Tuning a helical minibinder against nuclear receptor 2C2-associated protein

The target is nuclear receptor 2C2-associated protein from Protostomia, and the sequence used here may be just one domain of it. Its site is built mostly from loops and offers a pair of glutamates, a stretch containing two glycines, and several aromatic rings.

Target sequence: MTSVLKEGTFDYRLRAVFFRVSSVLNRDVKQFGKKHLFDDDEETCWNSDQGSPQWIDLNLHKKQTINTFHIQFQGGFVGRDCHLEAGFEDGSLEIVEHFYPEDINSLQIFKLKKPISAKHLRFVFKGSTDFFGRIVIYKLEILSTT

Starting minibinder, 67 residues: GRILTQREKKAAAMYKQQLKDLQEAAAEFKADIEKGLPKDQEAAKELLAKMEAKIEWLKEQIEEIEN

A model of the two together, with the target as the first chain:
Amino acid sequence: MTSVLKEGTFDYRLRAVFFRVSSVLNRDVKQFGKKHLFDDDEETCWNSDQGSPQWIDLNLHKKQTINTFHIQFQGGFVGRDCHLEAGFEDGSLEIVEHFYPEDINSLQIFKLKKPISAKHLRFVFKGSTDFFGRIVIYKLEILSTT
Amino acid sequence: GRILTQREKKAAAMYKQQLKDLQEAAAEFKADIEKGLPKDQEAAKELLAKMEAKIEWLKEQIEEIEN
Repeated sequence: MTSVLKEGTFDYRLRAVFFRVSSVLNRDVKQFGKKHLFDDDEETCWNSDQGSPQWIDLNLHKKQTINTFHIQFQGGFVGRDCHLEAGFEDGSLEIVEHFYPEDINSLQIFKLKKPISAKHLRFVFKGSTDFFGRIVIYKLEILSTT
Repeated sequence: GRILTQREKKAAAMYKQQLKDLQEAAAEFKADIEKGLPKDQEAAKELLAKMEAKIEWLKEQIEEIEN
């Protein structure tokens, strides 16, 4: 564990989460790195590099039942044609939800059609409202039931 | 002009960098179109128009943030 992850739920049961992102702008992890997704600092963000797709990959310490997630993007760098993948074991991710963010700055709420139980989650942004495929996210919150 | 928050300063910087990158890409693509390099000229001109529209949108966002 190299970074502190905020519990992405109203419940702090998420512990020792290992996570990765697809890329970081200019490889400047200090300014634009993955830790800014969960650091509860509204002034910091994850900035991806160019290209599509971009993604956030989360490995939870235990299986969690997920029902909602919140993402705050920077307008102009918002995911387009996105989906959530989930799995219990490594290498067996399946698409469980498609989502279509609006190109705005405010926090957006995405309720799953049905709760999913997973130990591995991947948020995939197949495109971006940025012409060069960059994604900018200030905050990602993952909500679970119990 | 007004005093900008840190988030506003960062957003403007992101838009300015995106604007610079897109202006350079659009200029290069326009030159390619003029040389006849893209196989489908009509599709290429449509893409250039989309790039130019995004350029104007970015200018508007920067102006709104800084003014």

The binder's first helix supplies most of the starting interface. Its Q6, R7 and K10 meet the acidic loop at target E42 and E43, its M14, Y15 and Q18 surround target F77, and its L22 lies against target F131 and F132. The second helix adds contacts with target G76, T129 and F131.

All structures, and all verdicts on whether binding improves, declines or holds, are computed rather than measured. Each trial makes substitutions in the best binder so far, called the reference, and the variant is carried forward only if it does better.

What happens when the starting design receives R7V and A25W? It is predicted to bind worse. Binder R7 hydrogen-bonds to the backbone of target E42 and rests on target Y138, while binder A25 only grazes target F132. Valine may be too short for the first role, or tryptophan too bulky for the second, but the variant cannot be placed reliably enough to tell.

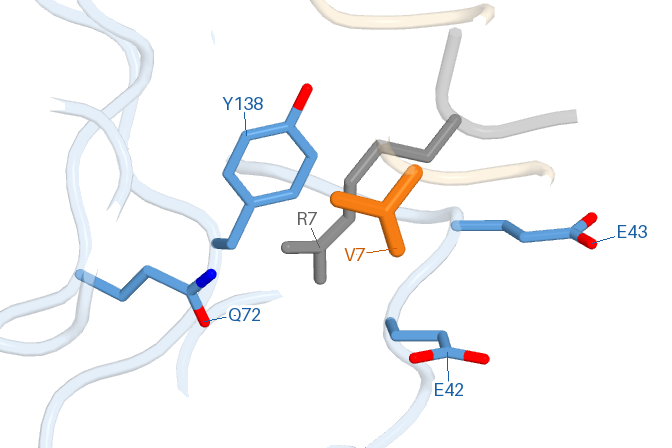
R7V near target E42, E43 and Y138, with the old side chain in gray, the new one in orange and target residues in blue. Dashes in these pictures mark polar contacts in a single prediction; the text goes by what most predictions agree on, which may be fewer bonds.

How does the combination of K10P, M14N and K50E fare? It underperforms in silico, and its position on the target is uncertain. In the reference, K10 hydrogen-bonds to the backbone of target E43, M14 lies against target F77 and V136, and K50 brushes target F131. Proline lacks the backbone NH that a helix uses for hydrogen bonding, making K10P a plausible but unproven cause.

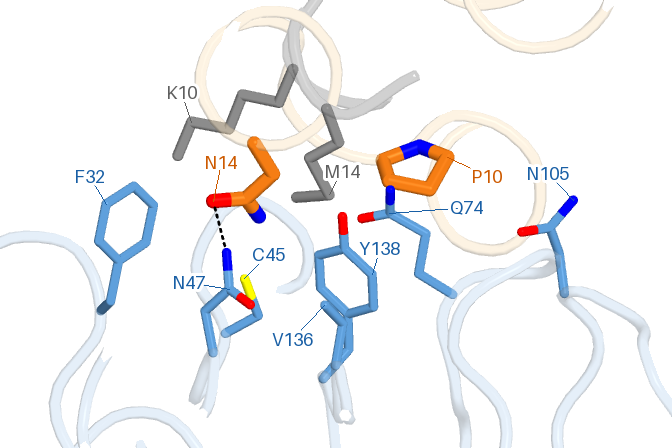
M14N and K10P, with target F32, C45, N47, Q74 and V136.

What about A11E with E63D? Predicted affinity is about the same, so the starting design remains the reference. On the first helix, the longer E11 leans on target Q74, which alanine scarcely reaches, but the added contact brings no evident gain in this pairing. Binder position 63, on the second helix, has no lasting target contact with either acid.

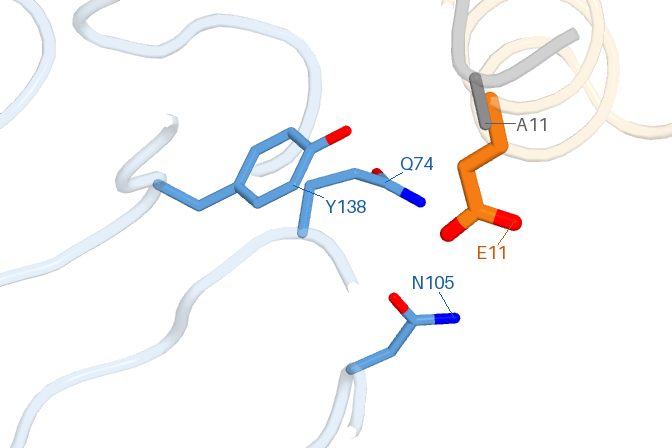
A11E beside target Q74, N105 and Y138.

And if A11E is paired with M14N? This variant outperforms the starting design in silico and becomes the reference. Binder E11 now lies against target Q74 and Y138, with a backbone hydrogen bond to the former and a hydrogen bond to the latter. Binder N14 gives up methionine's contact with target V136, stays against target F77, and hydrogen-bonds to target N47, Q74 and R134. Nearby, binder Y15 trades its hydrogen bond to target Q74 for packing, and binder Q18 gains one to target R134.

A small amide can both donate and accept hydrogen bonds, which seems to suit this polar patch. Neither substitution produced a gain in its earlier company, so the two may work together.

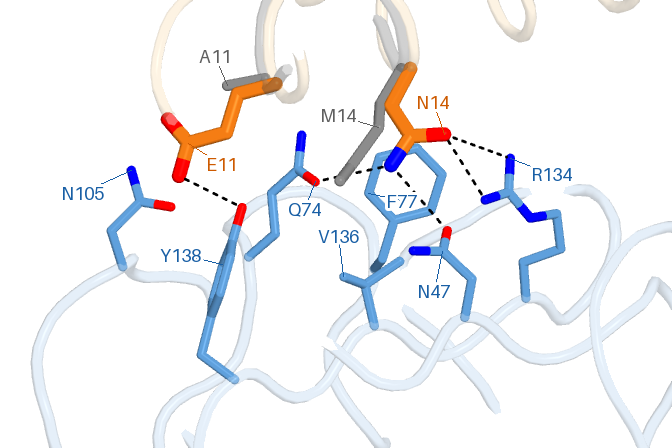
M14N and A11E among target N47, Q74, F77, R134 and Y138.

What follows from E11D and E52Q? Predicted affinity is far lower, and no dependable model of the complex emerges. Binder E52 has no persistent target contact, so suspicion falls on position 11. Aspartate keeps the charge but is one carbon shorter, and may not reach target Q74 and Y138 as glutamate does.

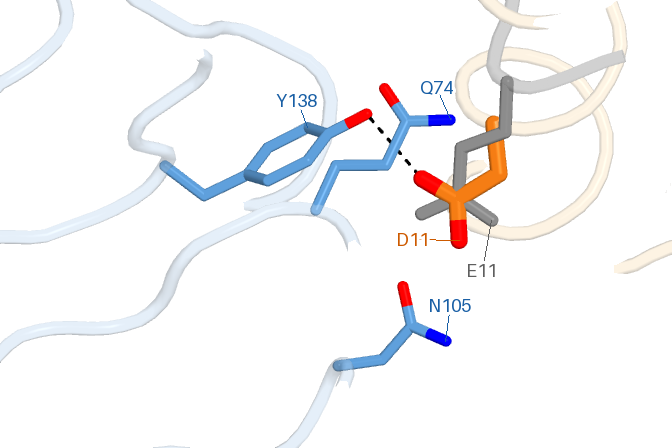
E11D with target Q74, N105 and Y138.

How does the reference respond to L22E, L47I and K54R? It is predicted to bind far worse, with no trustworthy placement. All three original residues touch target F131, though L47 does so only lightly. Binder L22 also covers target F132, and binder K54 hydrogen-bonds to the backbone of target T129. Putting a charged glutamate against two phenyl rings is probably costly, although the other substitutions may contribute.

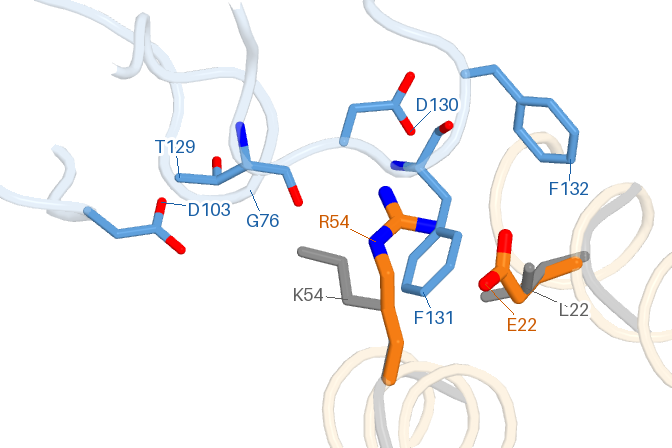
K54R and L22E, overlaid on the earlier design's pose, near target T129, D130, F131 and F132.

What do the aromatic substitutions R7Y and Q18W do? Together they are predicted to be very harmful. Binder R7 hydrogen-bonds with target E42 and E43, while binder Q18 sits against target F77 and bonds to target D130 and R134. The new contacts are unresolved, but rigid rings may be unable to reproduce the bonds of these flexible polar side chains.

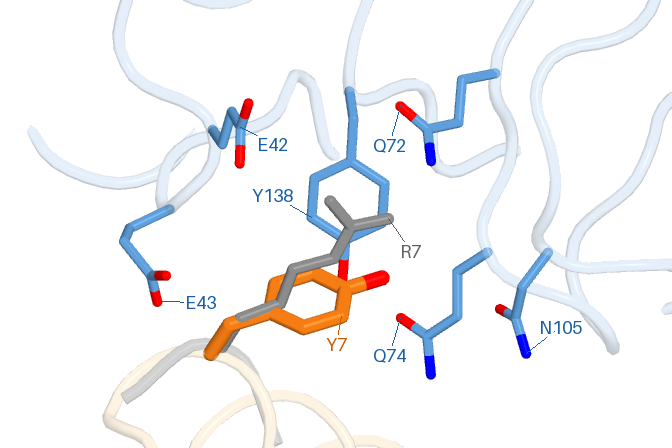
R7Y, superimposed on the earlier design's pose, with target E42, E43 and Y138.

What comes of Q6K, K50E and L58I? Predicted affinity is far higher, and all three enter the reference. Binder K6 settles against target E43, which glutamine only skims in the preceding reference, and a positive charge plausibly suits this acidic loop. Binder position 50 still just grazes target F131, and position 58 has no stable target contact before or after. Elsewhere, binder Q18 gains a hydrogen bond to the backbone of target G76 and loses one to target R134, while binder R7 loses its backbone bond to target E43. These modest shifts do not fully explain so large a gain.

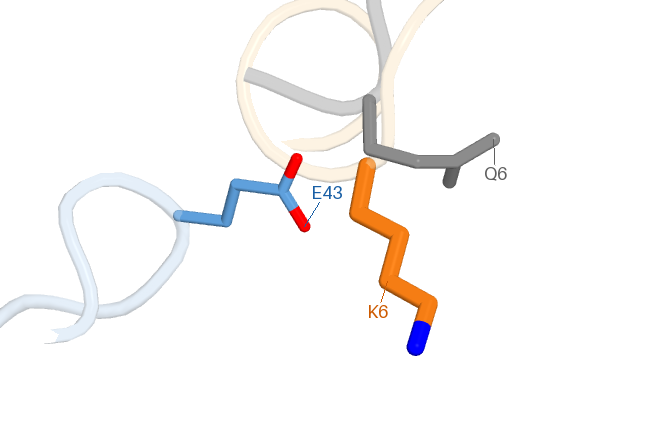
Q6K next to target E43.

What is the effect of N14L with L22G? The pair underperforms the reference in silico. Binder L14 fits against target F32, F77 and V136 but cannot make asparagine's hydrogen bonds, and binder G22 loses target F132 and hardly reaches target F131. Binder E11 also lets go of target Y138. New contacts, including a salt bridge from binder D21 to target R134, apparently fail to compensate.

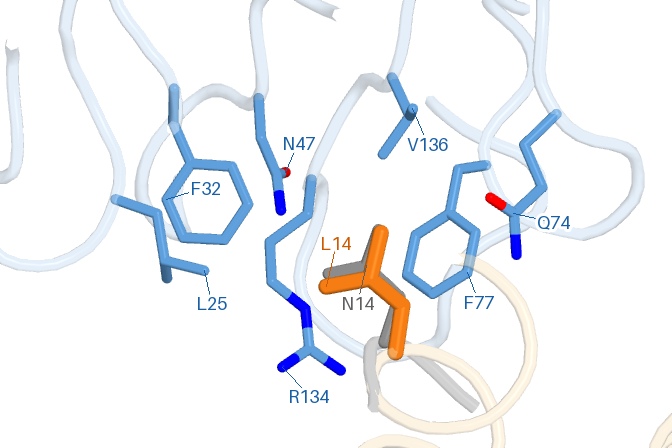
N14L amid target F32, N47, Q74, F77, R134 and V136.

How do R7K and Q18S compare with the reference? Predicted affinity is lower. Binder K7 still touches target E43 and Y138 but lacks arginine's hydrogen bond to the backbone of target E42. Binder S18 keeps its contacts with target F77 and D130 but lacks the bond to the backbone of target G76. Both shorter side chains lose a backbone partner, suggesting that reach matters as well as charge or polarity.

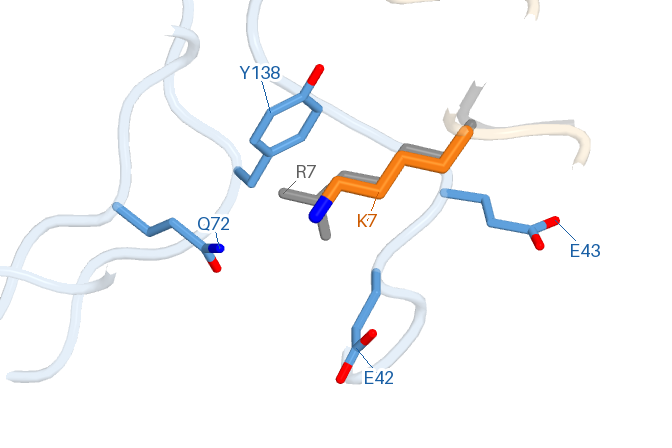
R7K beside target E42, E43, Q72 and Y138.

What if N14D is combined with L22V? The variant is predicted to bind far worse, and its bound arrangement is uncertain. Unlike asparagine, aspartate has no side-chain donor to offer the network around target N47 and Q74. Valine is shorter than leucine and less at home in a helix, so it may cover target F131 and F132 poorly. Either could account for the drop.

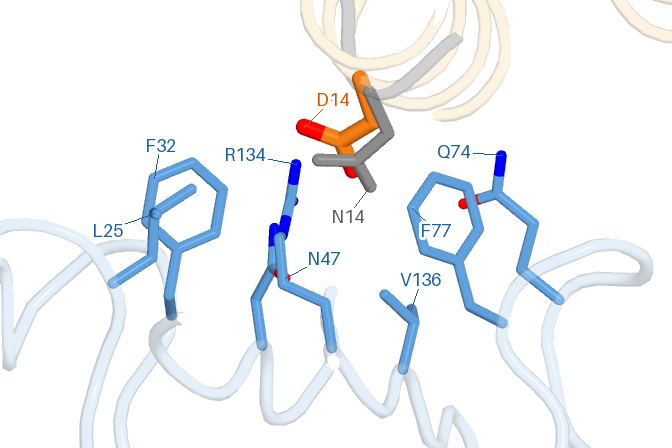
N14D, placed on the earlier design's pose, with target N47, Q74, F77 and R134.

And N14D alongside E11T? Predicted affinity is much lower here too, again without a reliable complex. Threonine probably cannot span target Q74 and Y138 as binder E11 does. Two poor results now involve aspartate at binder position 14, which argues for keeping the amide, though N14D is not tested alone.

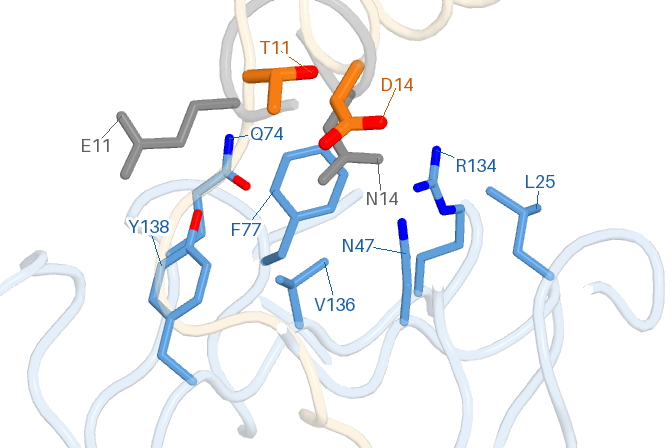
N14D and E11T, overlaid on the earlier design's pose, near target N47, Q74, R134 and Y138.

Where do N14M and Q18R lead? The variant underperforms by a wide margin in silico and cannot be positioned with confidence. Methionine cannot replace the hydrogen bonds of binder N14, although the starting design accommodates it. Arginine may be too long for the place binder Q18 fills among target G76, F77 and D130, and it may also be repelled by target R134.

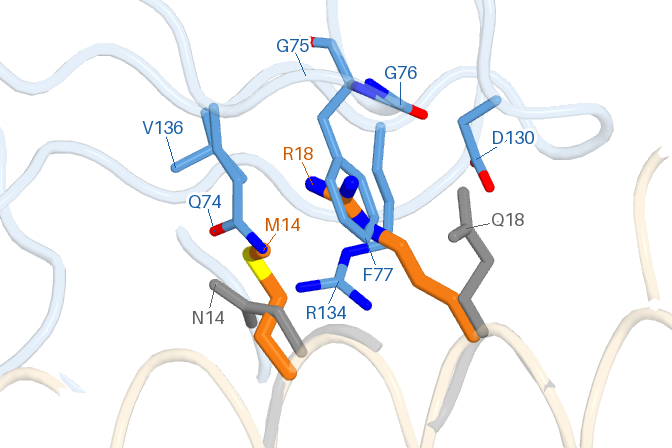
N14M and Q18R, superimposed on the earlier design's pose, with target Q74, G76, F77, D130 and R134.

What results from K6Q and E50Y? The pair is predicted to be harmful. Binder Q6 still touches target E43, but without lysine's complementary charge. Binder Y50 makes fuller contact with target F131 than glutamate does, and binder L47 joins it there as binder K54 loses that contact. The missing charge may be responsible, but so may the rearrangement around the ring.

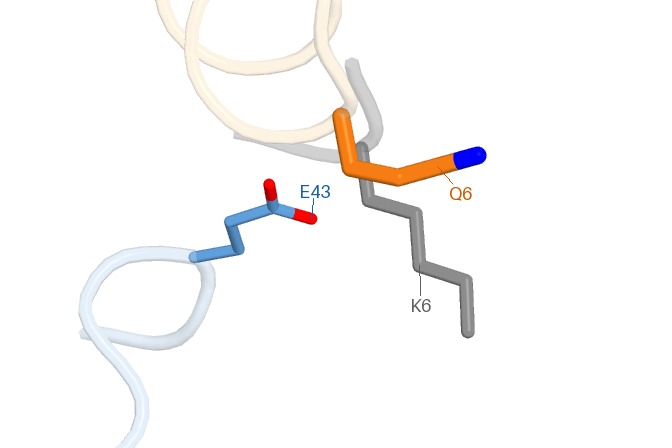
K6Q next to target E43.

What difference do E24K and E63D make? The variant is predicted to bind better, and it becomes the reference. Neither position holds a steady contact with the target, before or after. Elsewhere, binder D21 gains a salt bridge to target R134, and binder K10 exchanges its bond to the backbone of target E43 for contact with target C45. Hydrogen bonds from binder E11 to target Y138 and from binder N14 to target R134 disappear. The contacts offer no clear explanation, though an indirect effect of surface charge is possible.

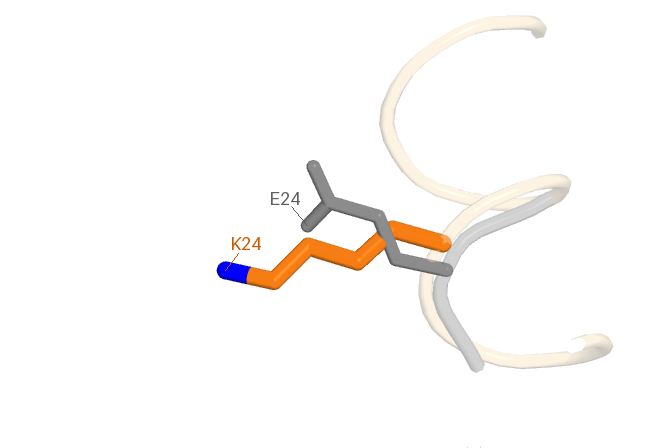
E24K, with no target residue near enough to be drawn.

How do K10P, Q17G and F29L play out? Predicted affinity is far lower. Binder P10 touches target E43 where lysine touched target C45, binder G17 loses a faint contact with target R134, and binder position 29 stays off the interface. Binder R7 loses its bond to target E42 and its contact with target Y138, and the salt bridge of binder D21 breaks. Proline and glycine both tend to destabilize helices, which could explain losses so far apart.

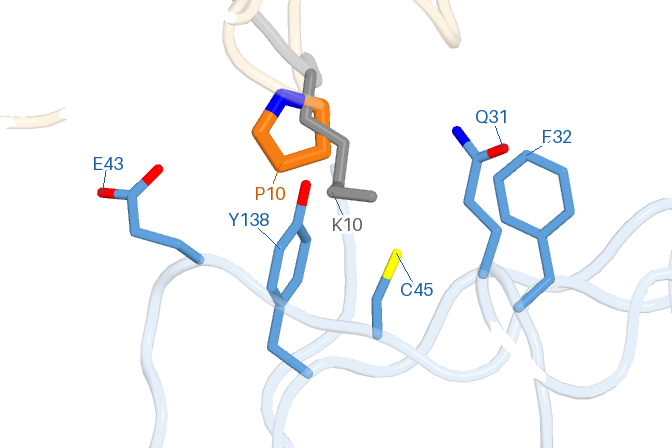
K10P near target Q31, F32, E43, C45 and Y138.

What about K10P and F29L without Q17G? This variant also underperforms in silico, though less severely, and the reference stands. Binder P10 again meets target E43, binder R7 loses the same contacts, and binder K6 slips away from target E43. The comparison suggests that Q17G adds harm in this background. Proline is the likelier source of the remainder, but F29L is not ruled out.

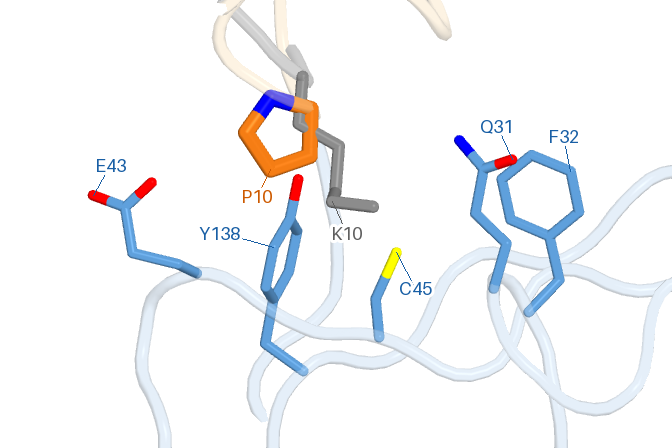
K10P with target Q31, F32, E43, C45 and Y138.

The best design overall is the reference established by E24K and E63D, which also carries Q6K, A11E, M14N, K50E and L58I. It is predicted to bind far better than the starting design, and its interface is modelled with confidence.

Final sequence: GRILTKREKKEAANYKQQLKDLQKAAAEFKADIEKGLPKDQEAAKELLAEMEAKIEWIKEQIDEIEN

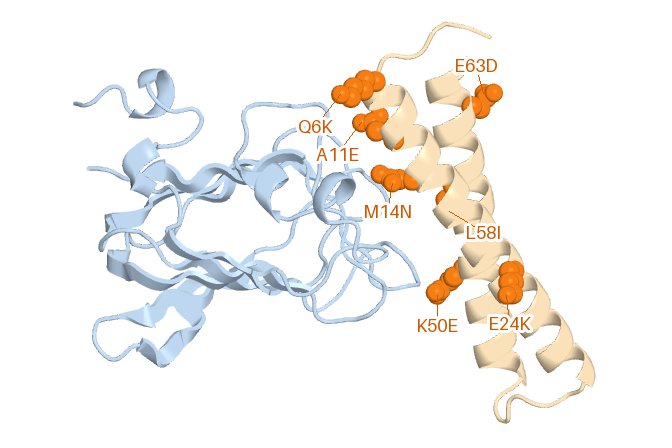
The whole final complex, with the target in pale blue, the binder in pale orange and side chains that differ from the start as orange spheres.

For this target, the predictions favor an unbroken first helix whose chemistry changes along its length. At one end they favor positive side chains, with binder K6 against target E43 and binder R7 reaching the backbone of target E42. In the middle they favor polar groups of a particular length: glutamate at 11 against target Q74, asparagine at 14 bonding to target N47 and Q74, and glutamine at 18 linking target G76 and D130. Farther along, they favor a hydrophobic leucine at 22 over target F131 and F132. Binder Y15, D21, M51 and W57 also carry the modelled interface but are never varied, and binder A25 and K54 add to the cover of those two rings.

The predictions disfavor variants with proline or glycine within the first helix, shorter side chains at 7, 11 or 18, aromatic rings at 7 and 18, aspartate or a hydrophobic residue in place of N14, and a small or charged residue at 22. Because the substitutions come in groups, these preferences for single positions remain inferences.